# Shaping a minibinder against a Rhodomicrobium FMN-binding protein

The starting design is a 63-residue minibinder that sets two helices and their connecting loop against its target, a pyridoxamine 5'-phosphate oxidase-related FMN-binding protein from Rhodomicrobium. All structures and binding outcomes here are computed predictions, not experimental findings.

Target sequence: MDTHQQGFAKLVTMIDAIEVGMLTTADESGHMRSRPMATQRAEDGCLWFFTSRDSPKVEEIRKDCQVNVSYSDPANQIFVSVSGLARTLRDEAKIRKLWTGQAQRWFPEGPEDPRIALLSVEITAAEYWDVDACKMRELMKSNASPSELEAATEHKAMS

Starting binder: NERRSLLSKMKALFLIYEAAYGNPNYNPDAIIEYAEEKFPDVSEEDLEEFRRFLEERKRRRRR

This is the structural model for those sequences.
Amino acid sequence: MDTHQQGFAKLVTMIDAIEVGMLTTADESGHMRSRPMATQRAEDGCLWFFTSRDSPKVEEIRKDCQVNVSYSDPANQIFVSVSGLARTLRDEAKIRKLWTGQAQRWFPEGPEDPRIALLSVEITAAEYWDVDACKMRELMKSNASPSELEAATEHKAMS
Amino acid sequence: NERRSLLSKMKALFLIYEAAYGNPNYNPDAIIEYAEEKFPDVSEEDLEEFRRFLEERKRRRRR
Repeated sequence: MDTHQQGFAKLVTMIDAIEVGMLTTADESGHMRSRPMATQRAEDGCLWFFTSRDSPKVEEIRKDCQVNVSYSDPANQIFVSVSGLARTLRDEAKIRKLWTGQAQRWFPEGPEDPRIALLSVEITAAEYWDVDACKMRELMKSNASPSELEAATEHKAMS
Repeated sequence: NERRSLLSKMKALFLIYEAAYGNPNYNPDAIIEYAEEKFPDVSEEDLEEFRRFLEERKRRRRR
């Protein structure tokens, strides 16, 4: 399991009991706006949510896809910050795959409800508060392709 | 008061999910059942008030 997969697995473990995160988006004026979101699933390097396609957050994401999702459980000293690229989808198969009892309560017409927007946040960075070290630590960093440059730099430095 | 505190928590939980999902056509009976599950010590009086809160909120959003 590579470092990216290990970081994602740790993130999933940390937020497993924290269903609700705060999603922060930028509005038209550049003002940052946050609201609760119910995490349907953390998988494939993404956080997955359902919302209504007419919600203002959907338009904000369309205009600026850079978002943050923060998770907080003070009782268990869990604090996580996830940065990522958000987009909305109408993928019926994925909606059915991610369907939960909570989703059914809020969309009683079921996964075929045309109002459902599937929201994905592709994780570009994740950090957590390390209680033992008393500082924020990196869980994940996006996989740009800087590894060739870093490998060349490390080889040159060692020689 | 303890009784008012539980009712406030139930309303807060509902408002959190309402913000998340944003669908005015939710199932109120399923929401009440979930609230009972999360707050098993809630009084029948507070549960009935929560039901009225949901009914009033759903009525406003239909306008």

Binder Phe14, Tyr17, Glu18, Tyr21, Tyr26 and Ile31 gather around target Trp106, while the backbone of binder residues 19 to 23 hydrogen-bonds to target Thr51, Ser52 and Lys57. Each round alters the parent sequence, meaning the best design so far, and is compared with it.

## Round 1: L6A/A20S/Y34E

Q: Binder Leu6 has no steady target contact, while Ala20 and Tyr34 touch target Met37 and Arg105, respectively. If L6A/A20S/Y34E were made, would binding suffer?

A: Yes, predicted binding suffers greatly. No reliable pose emerges, so contacts cannot explain why.

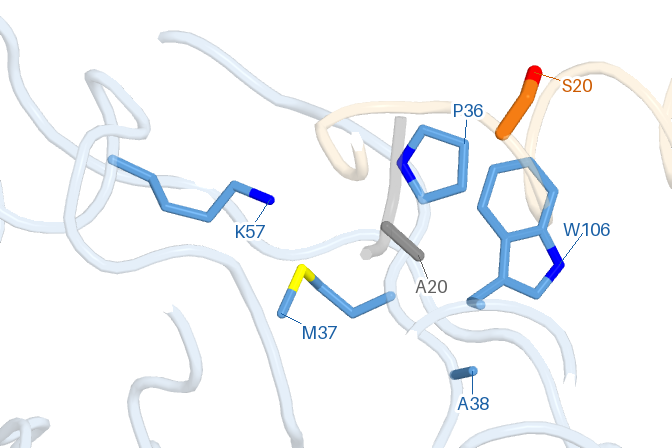
A20S overlaid on the parent's pose, with the old side chain gray, the new one orange, and target Pro36, Met37 and Ala38 blue. Here and below, any dashes link polar atoms that lie close in one sampled model; some don't hold up in repeat predictions, and the text doesn't count them.

## Round 2: I16M/Y17L/G22D

Q: Binder Ile16 touches target Val20 and Pro36; binder Tyr17 contacts target Glu19, Ala38, Gln102 and Trp106; binder Gly22 hydrogen-bonds to target Ser52. Would swapping the parent sequence for I16M/Y17L/G22D improve our hit?

A: Yes, a predicted improvement, and this becomes the parent sequence. Met16 keeps the same partners, Leu17 retains only Trp106, and Asp22 adds a hydrogen bond to target Ser55. Binder Tyr34 takes over Glu19 and Gln102. The added polar contact may help, but no change is tested alone.

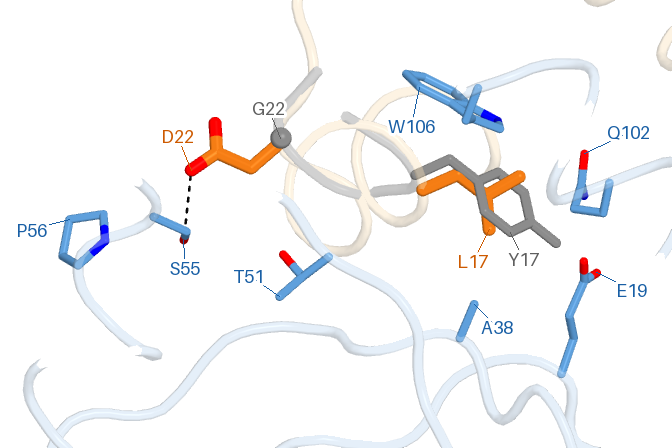
Y17L/G22D with target Glu19, Ser55 and Trp106.

## Round 3: A20W/A30Y/Y34D

Q: Binder Ala20 touches target Met37 and Ala38; binder Ala30 and Tyr34 touch target Arg105. How does A20W/A30Y/Y34D rate as a modification?

A: Very harmful, the prediction says. Trp20 hydrogen-bonds to the target's Phe50 backbone, Tyr30 reaches target Pro108, and Asp34 forms a salt bridge with Arg105 but loses target Glu19 and Gln102. The gains apparently cannot offset lost tyrosine contacts or added bulk.

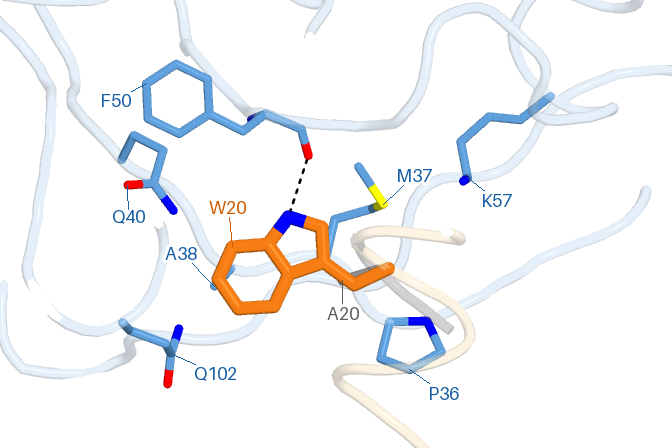
A20W with target Met37, Ala38 and Phe50.

## Round 4: Y26A/A30G/Y34E

Q: Binder Tyr26 rests on target Trp106, and binder Ala30 and Tyr34 on target Arg105. Is Y26A/A30G/Y34E a better, worse or equivalent binder?

A: A far worse binder in the model, with no dependable placement. Removing two aromatic rings plausibly strips away important packing.

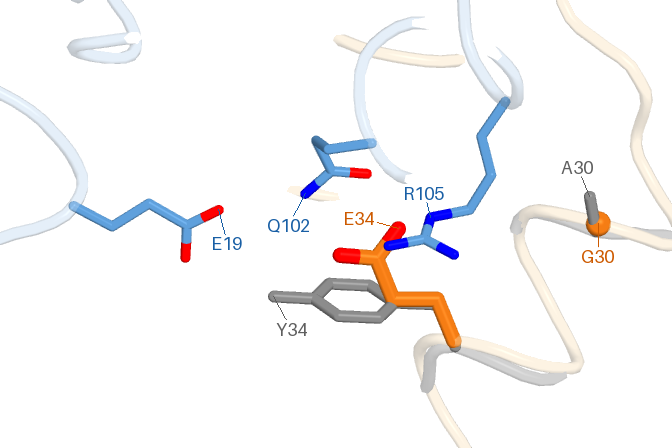
A30G/Y34E overlaid on the parent's pose, with target Glu19, Gln102 and Arg105.

## Round 5: A20R/Y21Q/N23D

Q: Binder Ala20 touches target Met37 and Ala38; binder Tyr21 nestles among target Phe50, Trp106 and Phe107; binder Asn23 hydrogen-bonds to the Trp106 backbone. Does A20R/Y21Q/N23D raise binding?

A: It doesn't; it sharply lowers predicted binding, leaving no credible pose. Glutamine may suit the aromatic pocket poorly, and arginine may crowd position 20.

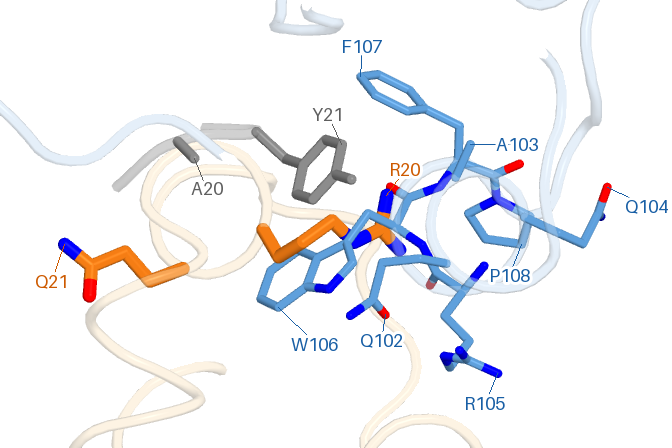
A20R/Y21Q overlaid on the parent's pose, with target Gln102, Trp106 and Phe107.

## Round 6: Y26A/I32V/Y34E

Q: Binder Tyr26 touches target Trp106, binder Ile32 has no steady partner, and binder Tyr34 hydrogen-bonds to target Glu19. If Y26A/I32V/Y34E were made, would binding suffer?

A: Yes, modelled binding suffers severely, and the pose is uncertain. The two tyrosine replacements shared with round 4 are the likeliest cause.

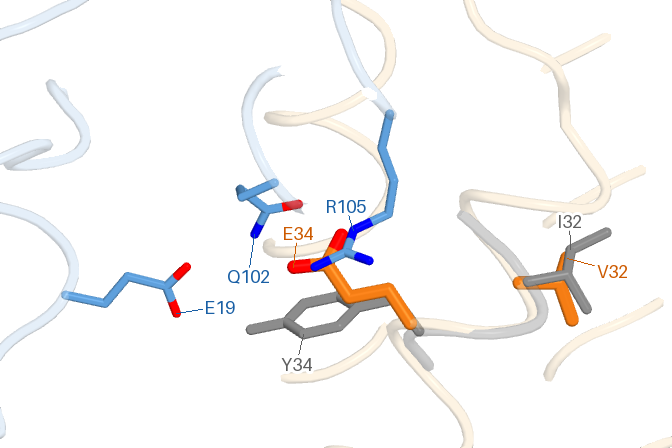
I32V/Y34E overlaid on the parent's pose, with target Glu19, Gln102 and Arg105.

## Round 7: F14M/M16V/A20Q

Q: Binder Phe14, Met16 and Ala20 touch target Trp106, Pro36 and Met37, respectively. Would switching to F14M/M16V/A20Q improve our hit?

A: No, a large predicted setback. Met14 and Val16 maintain packing, and Gln20 hydrogen-bonds to the target backbone at Ala38 and Phe50. However, binder Tyr21 loses target Ala38 and Gln102, perhaps displaced by its larger neighbor.

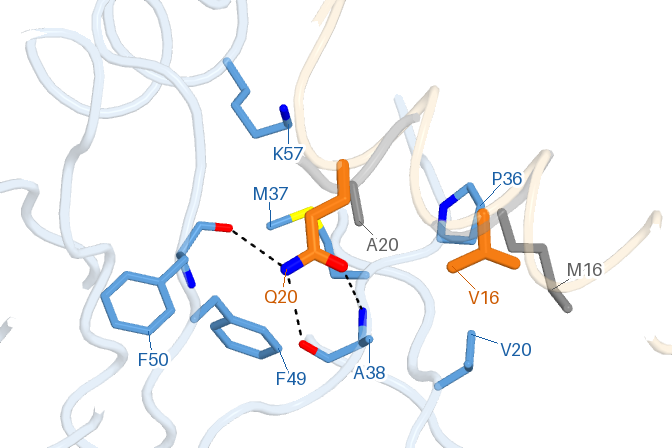
M16V/A20Q with target Val20, Pro36, Ala38 and Phe50.

## Round 8: M16Q/A30G/I31V

Q: Binder Met16 lies against target Val20 and Pro36; binder Ala30 and Ile31 meet target Arg105. How does M16Q/A30G/I31V rate?

A: Most likely neutral, by prediction, so the parent sequence stays. Gln16 only grazes Val20, Gly30 hydrogen-bonds to Arg105 through its backbone, and Val31 touches only target Trp106. Binder Ala20 trades backbone hydrogen bonds for extra packing, so gains and losses may cancel.

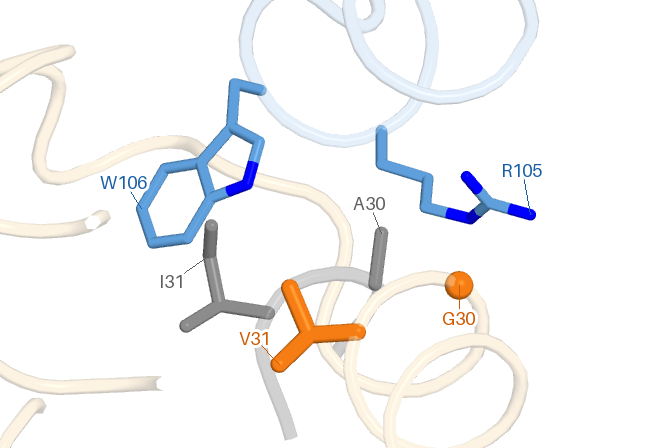
A30G/I31V with target Arg105 and Trp106.

## Round 9: L13Y/Y21Q/Y26R

Q: Binder Leu13 brushes target Glu19, while binder Tyr21 and Tyr26 press against target Trp106. Is L13Y/Y21Q/Y26R better, worse or equivalent?

A: A much worse predicted binder, without a trustworthy pose. Polar replacements probably cover Trp106 less well than the two rings.

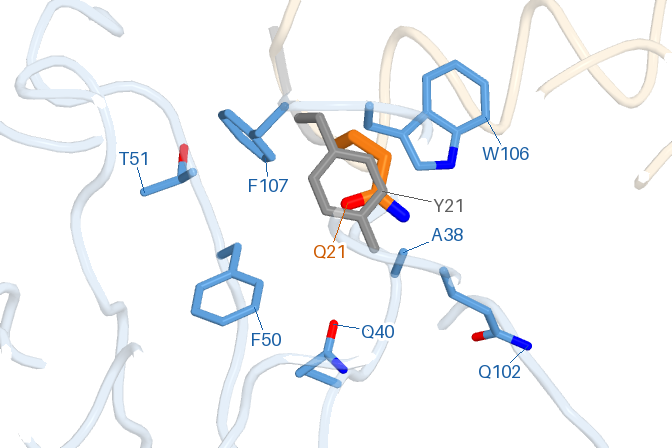
Y21Q with target Phe50, Trp106 and Phe107.

## Round 10: L17V/D22Y/N23Q

Q: Binder Leu17 and Asn23 contact target Trp106, and binder Asp22 hydrogen-bonds to target Ser55. Does L17V/D22Y/N23Q raise binding?

A: It doesn't; computed binding drops steeply, and no convincing pose forms. The loop may need short side chains to place its hydrogen bonds, though Val17 could also contribute.

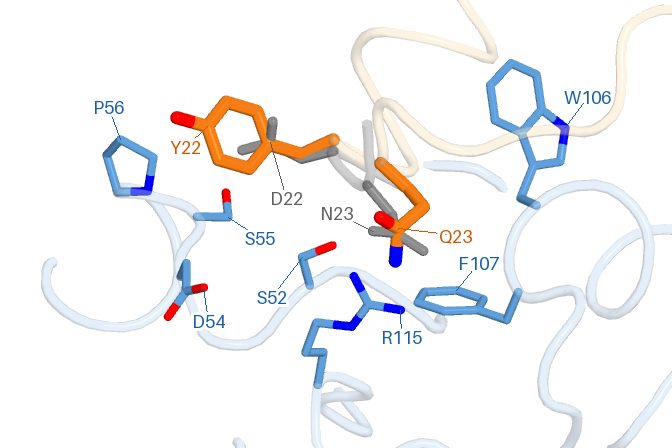
D22Y/N23Q with target Ser52, Ser55 and Trp106.

## Round 11: A20S/Y26L

Q: Binder Ala20 touches target Met37 and Ala38, and binder Tyr26 touches target Trp106. If A20S/Y26L were made, would binding suffer?

A: Yes, predicted binding suffers greatly. Ser20 adds a hydrogen bond to the Ala38 backbone and Leu26 still touches Trp106, but binder Asn27 loses its backbone bond to target Arg105. Leucine may support the loop less well than tyrosine.

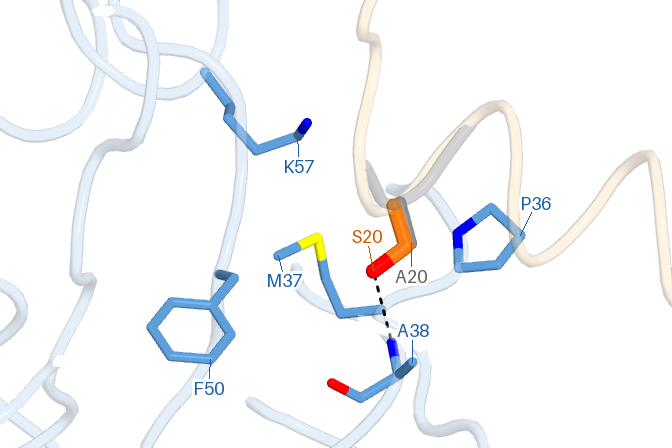
A20S with target Met37, Ala38 and Lys57.

## Round 12: A20S/Y21F

Q: Binder Ala20 meets target Met37 and Ala38, while binder Tyr21 sits among target Phe50, Trp106 and Phe107. Would switching to A20S/Y21F improve our hit?

A: Yes, a modelled improvement, and this becomes the parent sequence. Ser20 again bonds to the Ala38 backbone, and Phe21 adds packing against target Gln40 and Ala103. The largely nonpolar pocket may prefer a ring without a hydroxyl, although neither change is isolated. This result also points to Y26L as round 11's likely problem.

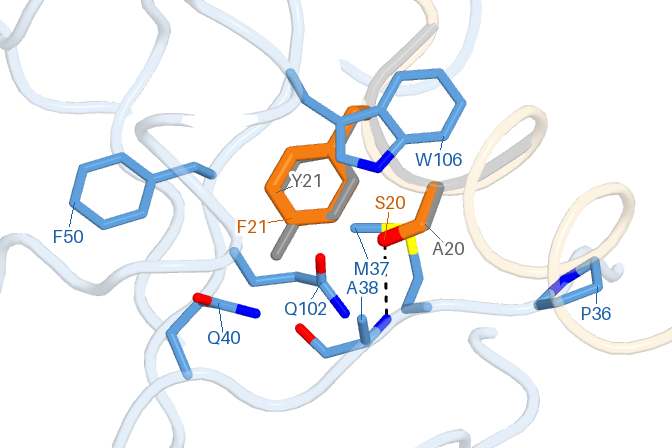
A20S/Y21F with target Ala38, Gln40, Phe50 and Trp106.

## Round 13: L13F/Y26P

Q: Binder Leu13 skims target Glu19, and binder Tyr26 leans on target Trp106. How does L13F/Y26P rate?

A: Most likely very harmful, according to the model. Phe13 finds no steady partner and Pro26 keeps Trp106, but binder Phe21 loses target Ala38 and Gln40. Proline's rigid backbone may distort the loop.

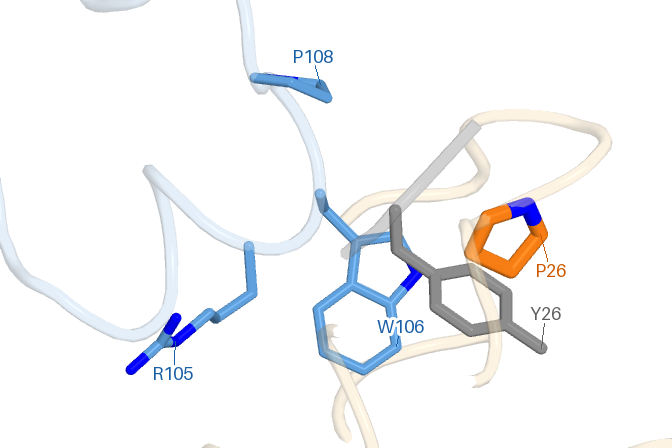
Y26P with target Arg105, Trp106 and Pro108.

## Round 14: Y26P/Y34E

Q: Binder Tyr26 touches target Trp106; binder Tyr34 contacts target Glu19, Gln102 and Arg105. Is Y26P/Y34E better, worse or equivalent?

A: A far worse binder, as computed. Pro26 still meets Trp106, and Glu34 forms a salt bridge with Arg105 but lies near the similarly charged Glu19. Repulsion may compound the loss of both rings.

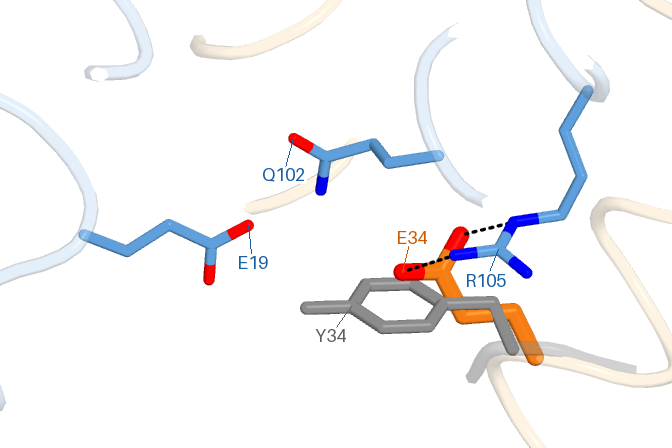
Y34E with target Glu19, Gln102 and Arg105.

## Round 15: N1S/L13F/N23S

Q: Binder Asn1 lacks steady target contact, Leu13 grazes target Glu19, and binder Asn23 contacts target Trp106 and Phe107. Does N1S/L13F/N23S raise binding?

A: It doesn't; it lowers predicted binding. Ser23 preserves the hydrogen bond to the Trp106 backbone, while Ser1 and Phe13 add no contacts. The cost may be indirect, since binder Phe21 loses target Gln40 and Ala103.

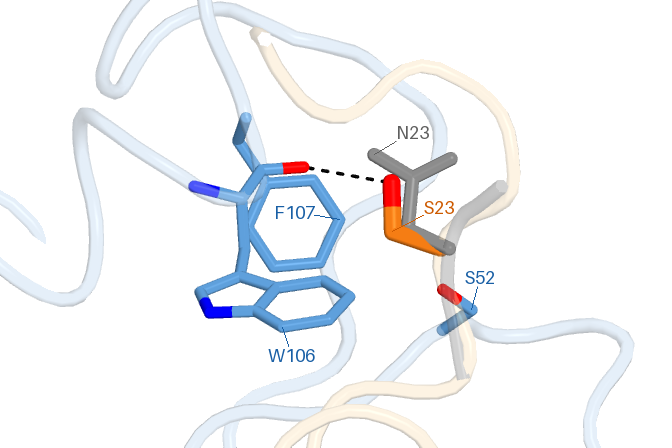
N23S with target Ser52, Trp106 and Phe107.

## Round 16: N25L/I31H

Q: Binder Asn25 lightly touches target Pro108 and Arg115, and binder Ile31 rests against target Trp106. If N25L/I31H were made, would binding suffer?

A: Yes, binding is expected to suffer. Leu25 packs against Arg115 and His31 hydrogen-bonds to the target's Arg105 backbone, yet binder Met16, Ser20 and Phe21 each lose some packing, suggesting a less snug first helix.

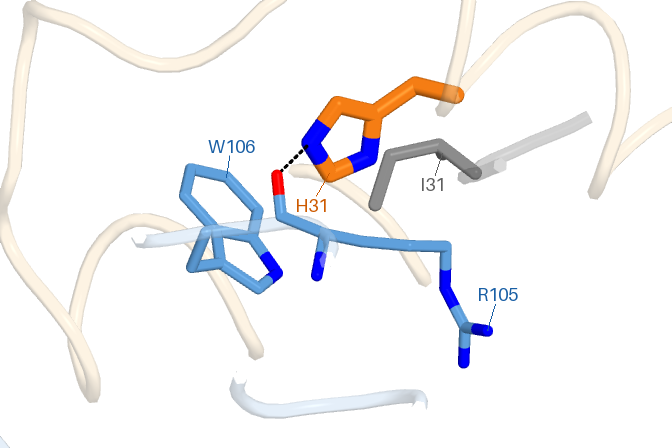
I31H with target Arg105 and Trp106.

## Round 17: L17R/Y34R

Q: Binder Leu17 touches target Gln102 and Trp106; binder Tyr34 spans target Glu19, Gln102 and Arg105. Would switching to L17R/Y34R improve our hit?

A: No, a major predicted setback, with no reliable placement. The arginines may disrupt nonpolar packing and repel Arg105.

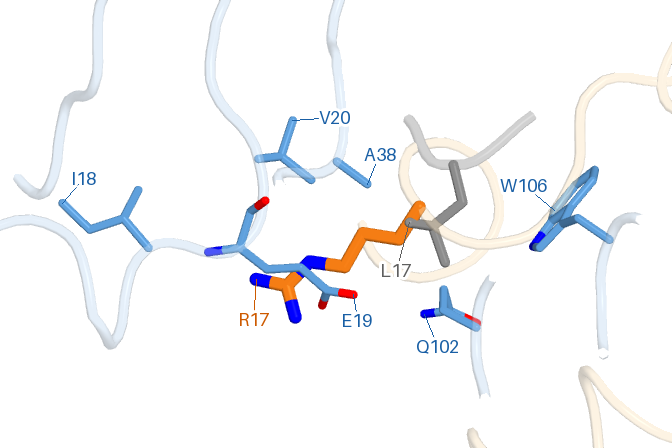
L17R overlaid on the parent's pose, with target Glu19, Gln102 and Trp106.

## Round 18: A19G/I31Y

Q: Binder Ala19 touches target Pro36, and binder Ile31 touches target Trp106. How does A19G/I31Y rate?

A: Very harmful, the model predicts. Gly19 keeps its backbone bond to target Lys57 but loses Pro36, while Tyr31 stays on Trp106. Glycine may loosen the helix, and the larger ring may crowd its neighbors.

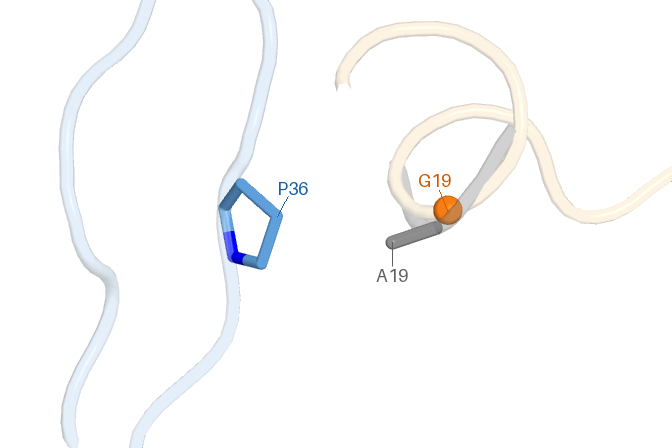
A19G with target Pro36.

## What this target wants

The best predicted binder comes from round 12 and carries I16M/Y17L/A20S/Y21F/G22D relative to the start.

Final binder: NERRSLLSKMKALFLMLEASFDNPNYNPDAIIEYAEEKFPDVSEEDLEEFRRFLEERKRRRRR

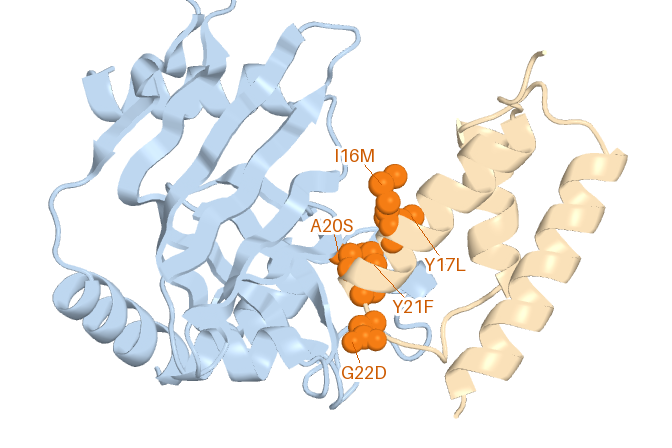
The final complex, with the target pale blue, the binder pale orange, and side chains that differ from the start as orange spheres.

The predictions favor a largely hydrophobic collar around target Trp106, including binder Phe14, Leu17, Phe21, Tyr26 and Ile31, with Phe21 also reaching target Phe50 and Phe107. They favor small binder residues at the helix end, Ala19 and Ser20, where the backbone bonds to the target, and short polar ones in the loop, Asp22 and Asn23. Binder Tyr34 suits a patch of mixed charge, hydrogen-bonding to target Glu19 while lying against target Arg105. Binder position 16 appears more tolerant.

The predictions argue against bulk at binder position 20, glutamine at 21, replacing Tyr26, and either charge at 34. Because every change comes with others, these preferences are inferences, and an added hydrogen bond or salt bridge is no guarantee of better predicted binding.